The target is the Hpt protein from Hyphomicrobiaceae.

Its sequence: MHRAPSSTIGPEAVPAFVEADAKLSDPVDFQHLRRYTFGDQALEKEILSLFLGQLPETIATLRSATSQKDWKVAAHTLKGSCRAVGAFRLGDIAQAAERLDFAAESEACADAILSIESGAAEAGAFIRDTYQIA

Our starting minibinder: MNVELDLEGYTPAEQRRIRRAFGELLRIFEGVSGLTAAQRFRNNIFAALGRGGEDLEAAESPEDAAEISRAYYRVYKTFLRLYREAAAQ

A model of the two together, with the target as the first chain:
């Protein structure tokens, strides 16, 4: 049955701007992800588990970056993943990191990694608690 | 890479959107050193969800938004299948 992809999903059901604003206190807005899973919590858990696995890998890539390209690709990847799952605060931190000049702003890049680590820990704990993920 | 897309039940316009989005997304992480196939497909899943959100923000009508959501549902589900296959190896 293809009910989920053909059901009554539309702009009135999931206005992205409103959902992002309504949950500023939470590190992750799970209503954003539900627009694409149609209430399938097992699928949500699987996608969120993949996101949790990506976080330490992306942080390690940022730490080991040796070029502007490596830095920007890793920050851009993190930003996209965050926005995809509704982790908008961490996504904004990643966007700020993406804009940094790797060679000229090494101290700001180090600070950005600390901010990303803090945000990832916050989002990760919230996800694990909500979806009962180890 | 030959990827079978399950397009049953989609209109020709939806099929064109799905094929275009899938092809563009698939290429984002090709050639990025240090990524396994499973890591690339995982990143493709998130890129598909993110692009879907951006396209929904720009949707011109409820019908356009519904088409976009159905298309990106298929796109990210295809990348999820590819991820599962790559991760099983």
């Amino acid at each position: 049955m293809h009910r989920a992809p053909s059901s009554t999903i539309g702009p009135e059901a999931v206005p992205a701007f409103v959902e992002a604003d309504a949950k500023l206190s939470d590190p992750v807005d799970f209503q954003h992800l539900r627009r694409y899973t149609f209430g399938d919590q097992a699928l949500e858990k699987e996608i969120l588990s993949l996101f949790l696995g990506q976080l330490p890998e992306t942080i390690a890539t940022l730490r080991s970056a040796t070029s502007q390209k490596d830095w920007k690709v890793a920050a851009h990847t993190l930003k996209g993943s965050c926005r995809a799952v509704g982790a908008f605060r961490l996504g904004d931190i990643a966007q700020a990191a993406e804009r940094l000049d790797f060679a000229a702003e090494s101290e700001a890049c180090a600070d950005a990694i600390l901010s990303i680590e803090s945000g990832a820990a916050e989002a990760g704990a919230f996800i694990r608690d909500t979806y009962q993920i180890a | 890479m030959n990827v079978e897309l399950d397009l049953e039940g989609y209109t020709p316009a939806e099929q064109r959107r799905i094929r275009r989005a899938f092809g563009e997304l698939l290429r984002i992480f090709e050639g990025v050193s240090g990524l396994t196939a499973a890591q690339r497909f995982r990143n493709n899943i998130f890129a598909a969800l993110g692009r879907g959100g951006e396209d929904l923000e720009a949707a011109e009508s409820p019908e356009d938004a519904a088409e976009i959501s159905r298309a990106y549902y298929r796109v990210y589900k295809t990348f999820l299948r590819l991820y599962r296959e790559a991760a099983a190896q």

Plausible as they may be, the structures and binding effects that follow are all computed, not measured.

Our first trial changes Y to R at position 73, in the binder's third helix, and the ranking hardly moves. The tyrosine rests against target F38. Arginine keeps that contact and adds hydrogen bonds to the backbone of target Y36 and T37, with no evident benefit. The starting sequence remains the working design, which we replace only when a variant outranks it.

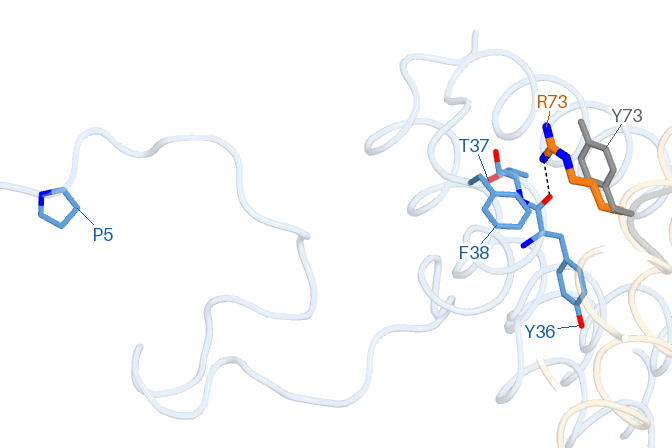
Y to R at position 73, with the old side chain in gray, the new one in orange, and target Y36, T37 and F38 in blue. Each close-up shows one of several predicted models, with close polar atoms joined by dashes; the text goes by what most predictions agree on, which may be fewer bonds.

One turn along, K to E at position 77 leaves predicted binding about the same. The lysine only grazes target L43, and glutamate makes no lasting contact, which may be why reversing the charge matters so little.

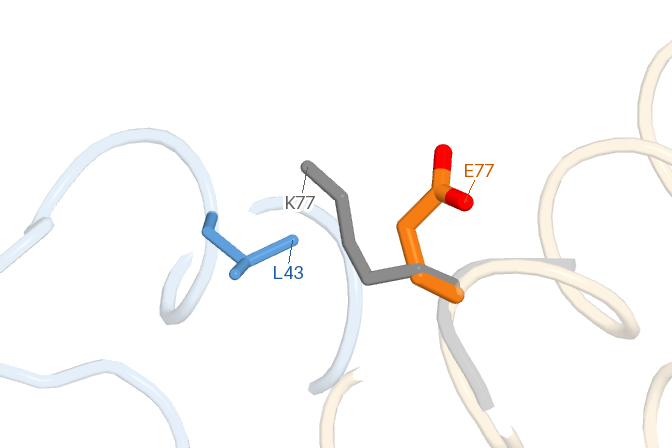
K to E at position 77, beside target L43.

Back at position 73, Y to V ranks level with the working design. The small, branched valine gives up target F38 and just brushes target Y36, so the ring seems dispensable in this design.

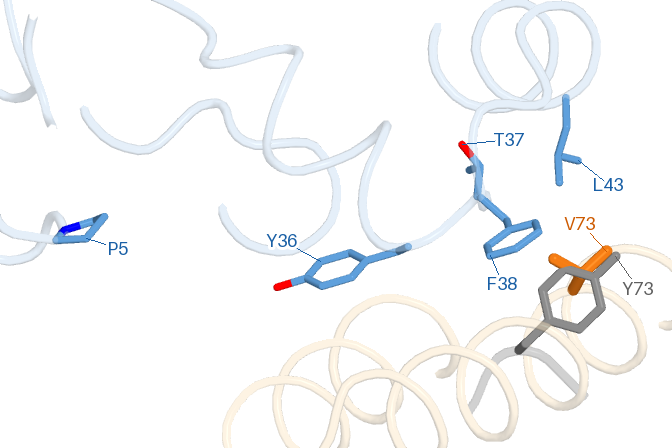
Y to V at position 73, near target Y36, T37, F38 and L43.

Next comes L to A at position 82, and the predicted effect is neutral. Neither side chain engages the target from this spot on the third helix, so shortening it costs no contact.

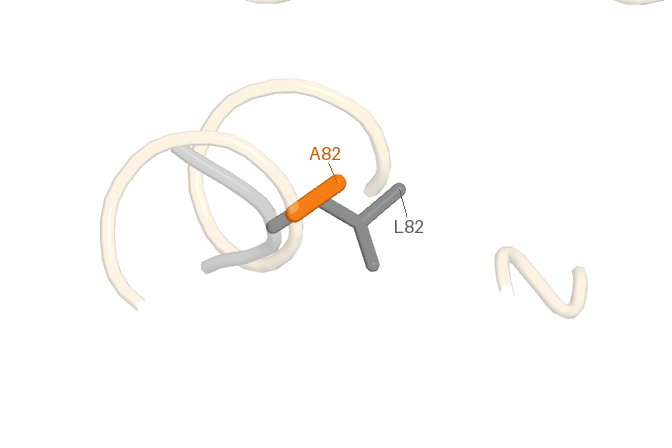
L to A at position 82, with no target residue close enough to show.

In a binder loop, S to L at position 61 ranks far lower. The serine has no steady contact with the target, and the leucine variant cannot be placed on it reliably. The contacts therefore offer no explanation, and we keep serine.

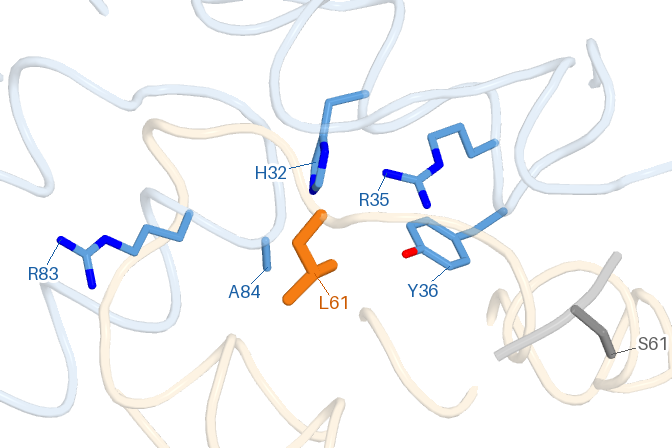
S to L at position 61, overlaid on the earlier pose, with target H32, R35, Y36, R83 and A84.

With Y to F at position 73, the modelled interaction holds steady. The ring still lies against target F38 without its hydroxyl. Elsewhere, the backbone of binder G52 gains a hydrogen bond to target Y36, while binder L49 loses touch with target I47.

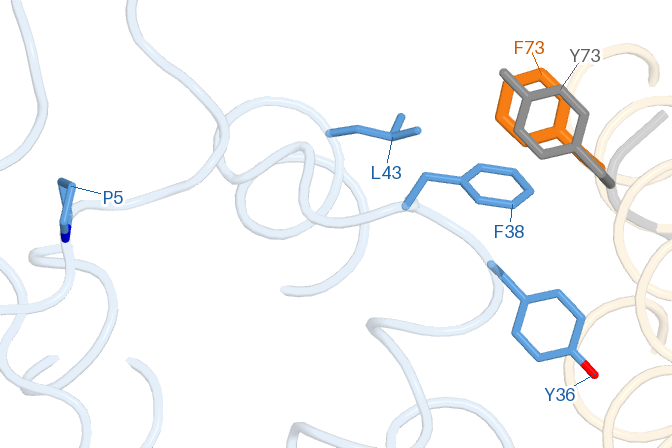
Y to F at position 73, near target Y36, F38 and L43.

Now take S to K at position 69, in the third helix, which is predicted to boost binding. Serine has no regular partner, whereas lysine reaches target F38, probably laying the hydrocarbon part of its long side chain along the ring. Binder I45 also picks up target I47, and binder Y73 meets target D40, although binder L49 leaves target Y36. This becomes the working design.

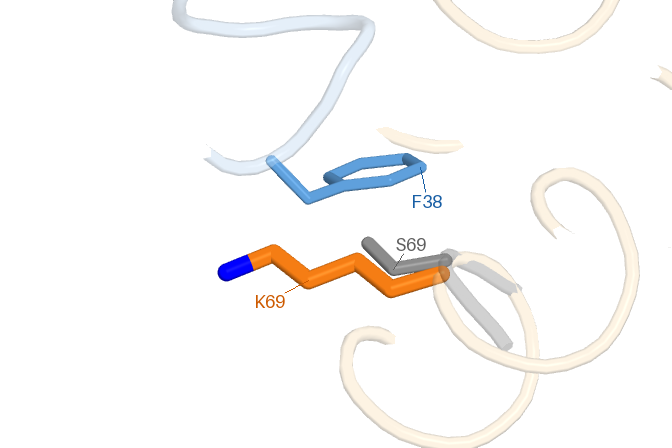
S to K at position 69, beside target F38, with the old binder overlaid on the new pose.

Farther down that helix, Y to P at position 83 makes the modelled interaction much weaker. Tyrosine leans on target L50, and proline loses that contact. Proline also lacks the amide hydrogen that a helix uses for backbone bonding, so it may distort this one. Binder L80 gains contact with target L43, but binder Y76 loses its hydrogen bond to the backbone of target Y36.

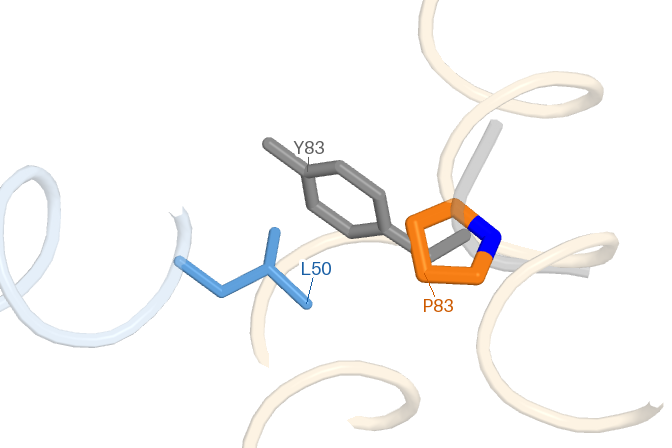
Y to P at position 83, beside target L50.

Next door, R to F at position 84 makes no real difference to the ranking. A salt bridge with target E46 gives way to a ring lying against the same residue, suggesting that the charge pair is not essential.

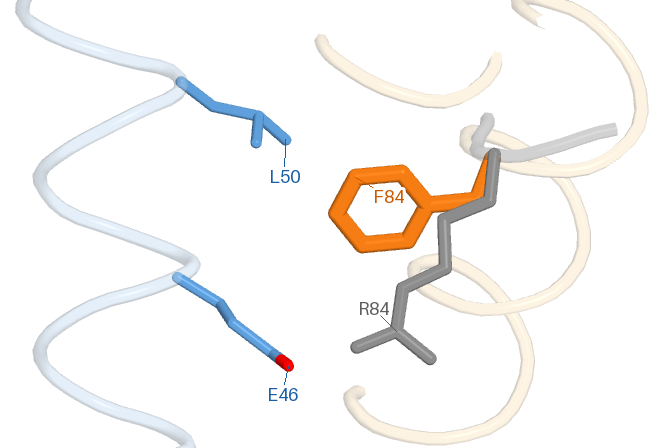
R to F at position 84, with target E46 and L50.

Turning to the second helix, the variant with L to R at position 56 is predicted to bind more weakly. Leucine nestles against target Y36 and F38. Arginine keeps only the former and brings its positive charge near target R35, a likely source of repulsion. Binder I45 also parts from target I47, and binder Y73 from target D40.

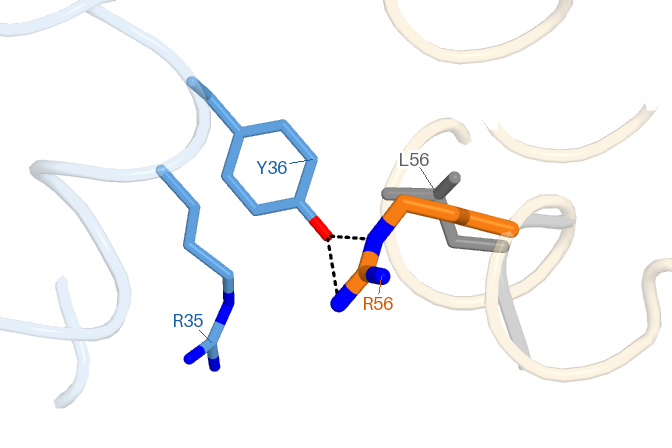
L to R at position 56, near target R35 and Y36, with the old binder overlaid on the new pose.

For I to Y at position 45, in the same helix, the predicted effect is strongly negative. Isoleucine fits against target I47, while tyrosine meets target L50 instead. The binder shifts on the target, and its Y73 no longer rests against target D40. The ring may simply be too bulky for the original fit.

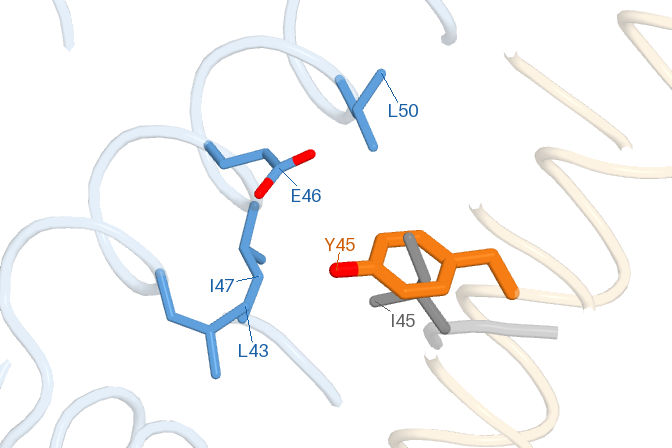
I to Y at position 45, among target L43, E46, I47 and L50.

In the third helix, Y to L at position 76 ranks higher. The tyrosine hydrogen-bonds to the backbone of target Y36 and touches target F38 and L43, whereas leucine settles against target Y36 and I47. Target Y36 also gains contact with binder L49 and hydrogen bonds to the backbone of binder G52 and G53, so the smaller side chain may let it sit better against the second helix. Binder Q39 loses its hydrogen bond to target E57, and binder L49 leaves target I47. We carry L76 forward alongside K69.

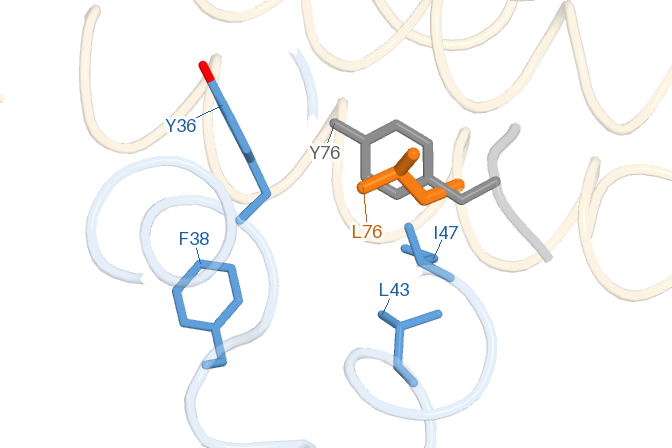
Y to L at position 76, with target Y36, F38, L43 and I47.

On this background, Y to E at position 73 is predicted to diminish binding. By now the tyrosine touches target Y36, T37, F38, D40 and L43, and hydrogen-bonds to that aspartate. Glutamate retains only target F38 and puts a negative charge beside target D40. Repulsion and lost packing could both contribute; the earlier, neutral substitutions here were not acidic and replaced a less engaged tyrosine.

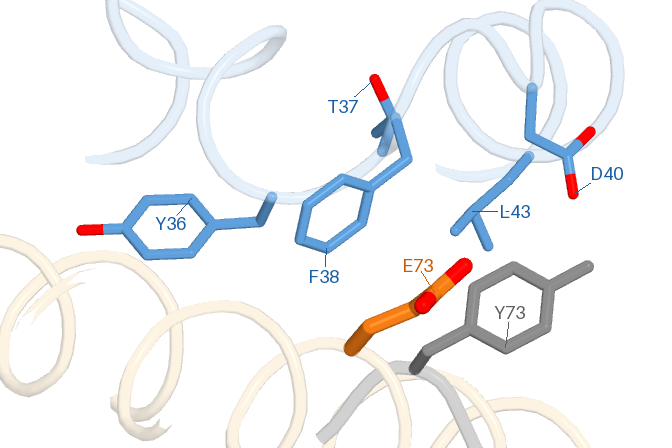
Y to E at position 73, with target Y36, T37, F38, D40 and L43.

When we change G to D at position 53, in the second helix, the modelled interaction gets stronger. Glycine offers only a backbone hydrogen bond to target Y36. Aspartate preserves it, adds hydrogen bonds to target H32 and Y36, and forms a salt bridge with target R35. A short acidic side chain appears well matched to this polar, positively charged patch, and D53 joins the working design.

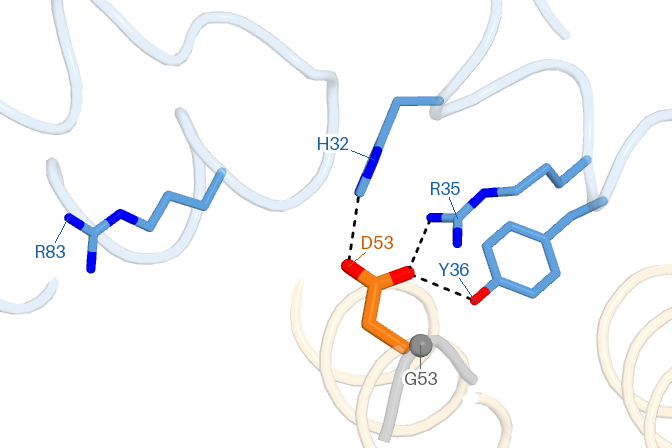
G to D at position 53, with target H32, R35, Y36 and R83.

The substitution K to L at position 77 has little predicted effect. In the current working design, lysine forms a salt bridge with target D40 and lies against target L43. Leucine keeps only the latter, and binder L76 slips away from target Y36. This salt bridge, too, looks optional.

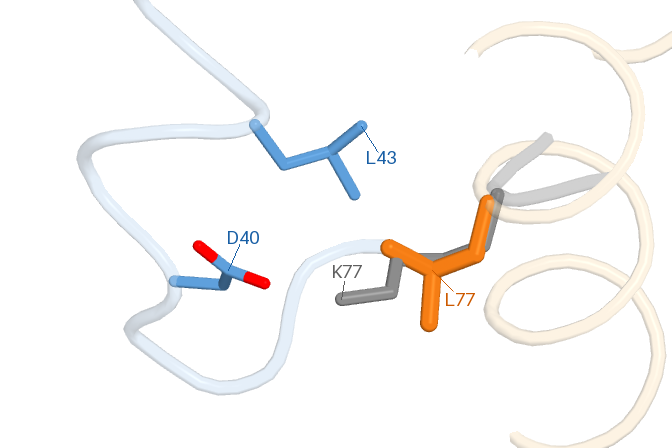
K to L at position 77, beside target D40 and L43.

Returning to position 84, R to Y ranks about the same. Like phenylalanine before it, tyrosine trades the salt bridge with target E46 for packing against that residue, apparently an even exchange.

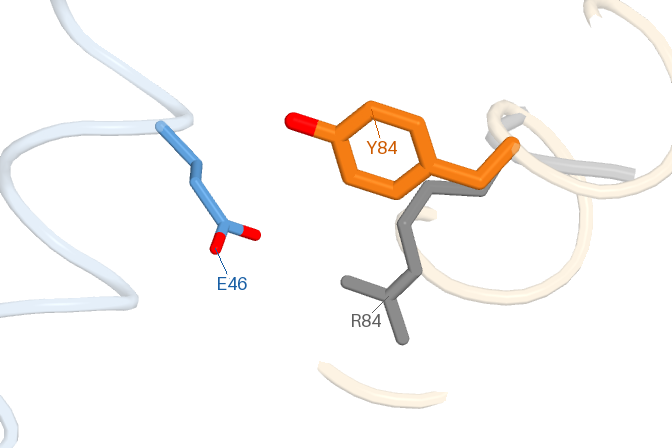
R to Y at position 84, beside target E46.

In the second helix, G to Y at position 52 is predicted to diminish binding sharply. Glycine hydrogen-bonds through its backbone to target Y36; tyrosine instead presses against that residue and bonds to its backbone. Neighboring binder D53 gains packing on target Y36, but loses its own backbone bond to it and its hydrogen bond to target H32. Binder L49 also replaces binder I45 against target I47. The added bulk probably disrupts a close polar fit.

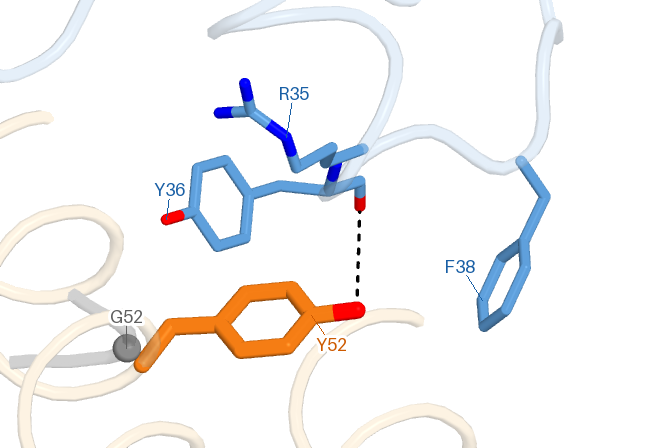
G to Y at position 52, near target R35, Y36 and F38.

Over in the first helix, Q to R at position 15 leaves the modelled interaction essentially unchanged. Both side chains lie away from the target, so the new charge has no partner there.

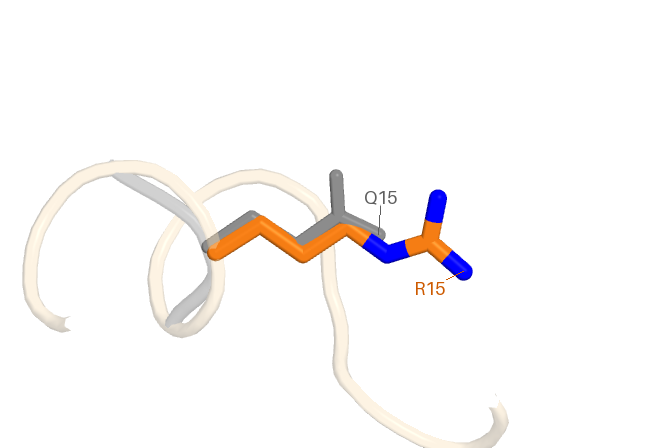
Q to R at position 15, with no target residue near enough to draw.

With Y to R at position 72, in the third helix, the ranking stays about where it is. Arginine lies against target Y36 as tyrosine does, its long side chain perhaps standing in for the ring, though binder L76 loses its contact with that residue. We retain tyrosine.

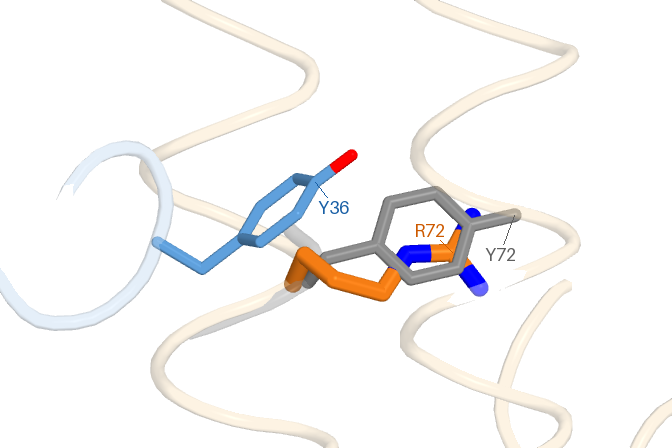
Y to R at position 72, beside target Y36.

The best design overall thus combines S to K at position 69, Y to L at position 76 and G to D at position 53. It ranks far higher than the start, and its interface is predicted with confidence.

Here is its sequence: MNVELDLEGYTPAEQRRIRRAFGELLRIFEGVSGLTAAQRFRNNIFAALGRGDEDLEAAESPEDAAEIKRAYYRVLKTFLRLYREAAAQ

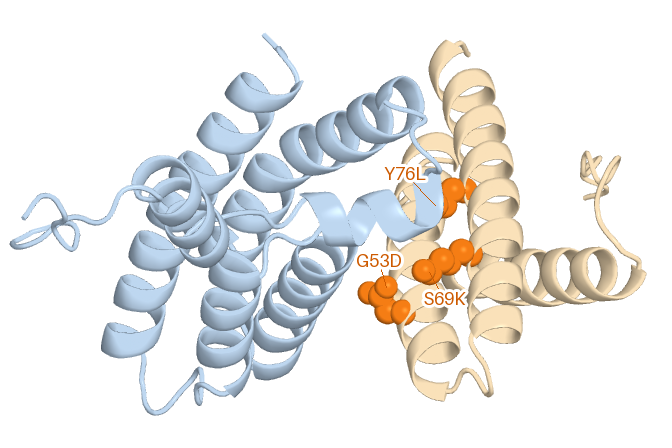
The whole final complex, with the target in pale blue, the binder in pale orange, and the side chains that differ from the start as orange spheres.

So what does this target want? The predictions favor a hydrophobic center built from the binder's second and third helices. Binder I45 and L76 cover target I47, and binder L49 and L76 meet target Y36. At positions 45 and 76, a medium-sized aliphatic side chain ranks above tyrosine. Binder F46 sits among target L50, F51, A84 and V85, and binder R42 pairs with target E57, though neither is varied here.

Around that center, the predictions favor glycine at binder position 52, aspartate at 53 facing target H32, R35 and Y36, leucine at 56, and a long side chain such as lysine at 69 to reach target F38. Tyrosine suits binder position 73, while 72, 77 and 84 tolerate the alternatives tried.

They argue against bulky rings at binder positions 45 and 52, proline in the helix at 83 and, for unclear reasons, leucine at loop position 61. They also disfavor like charges across the interface: a positive side chain at 56 beside target R35, or a negative one at 73 beside target D40.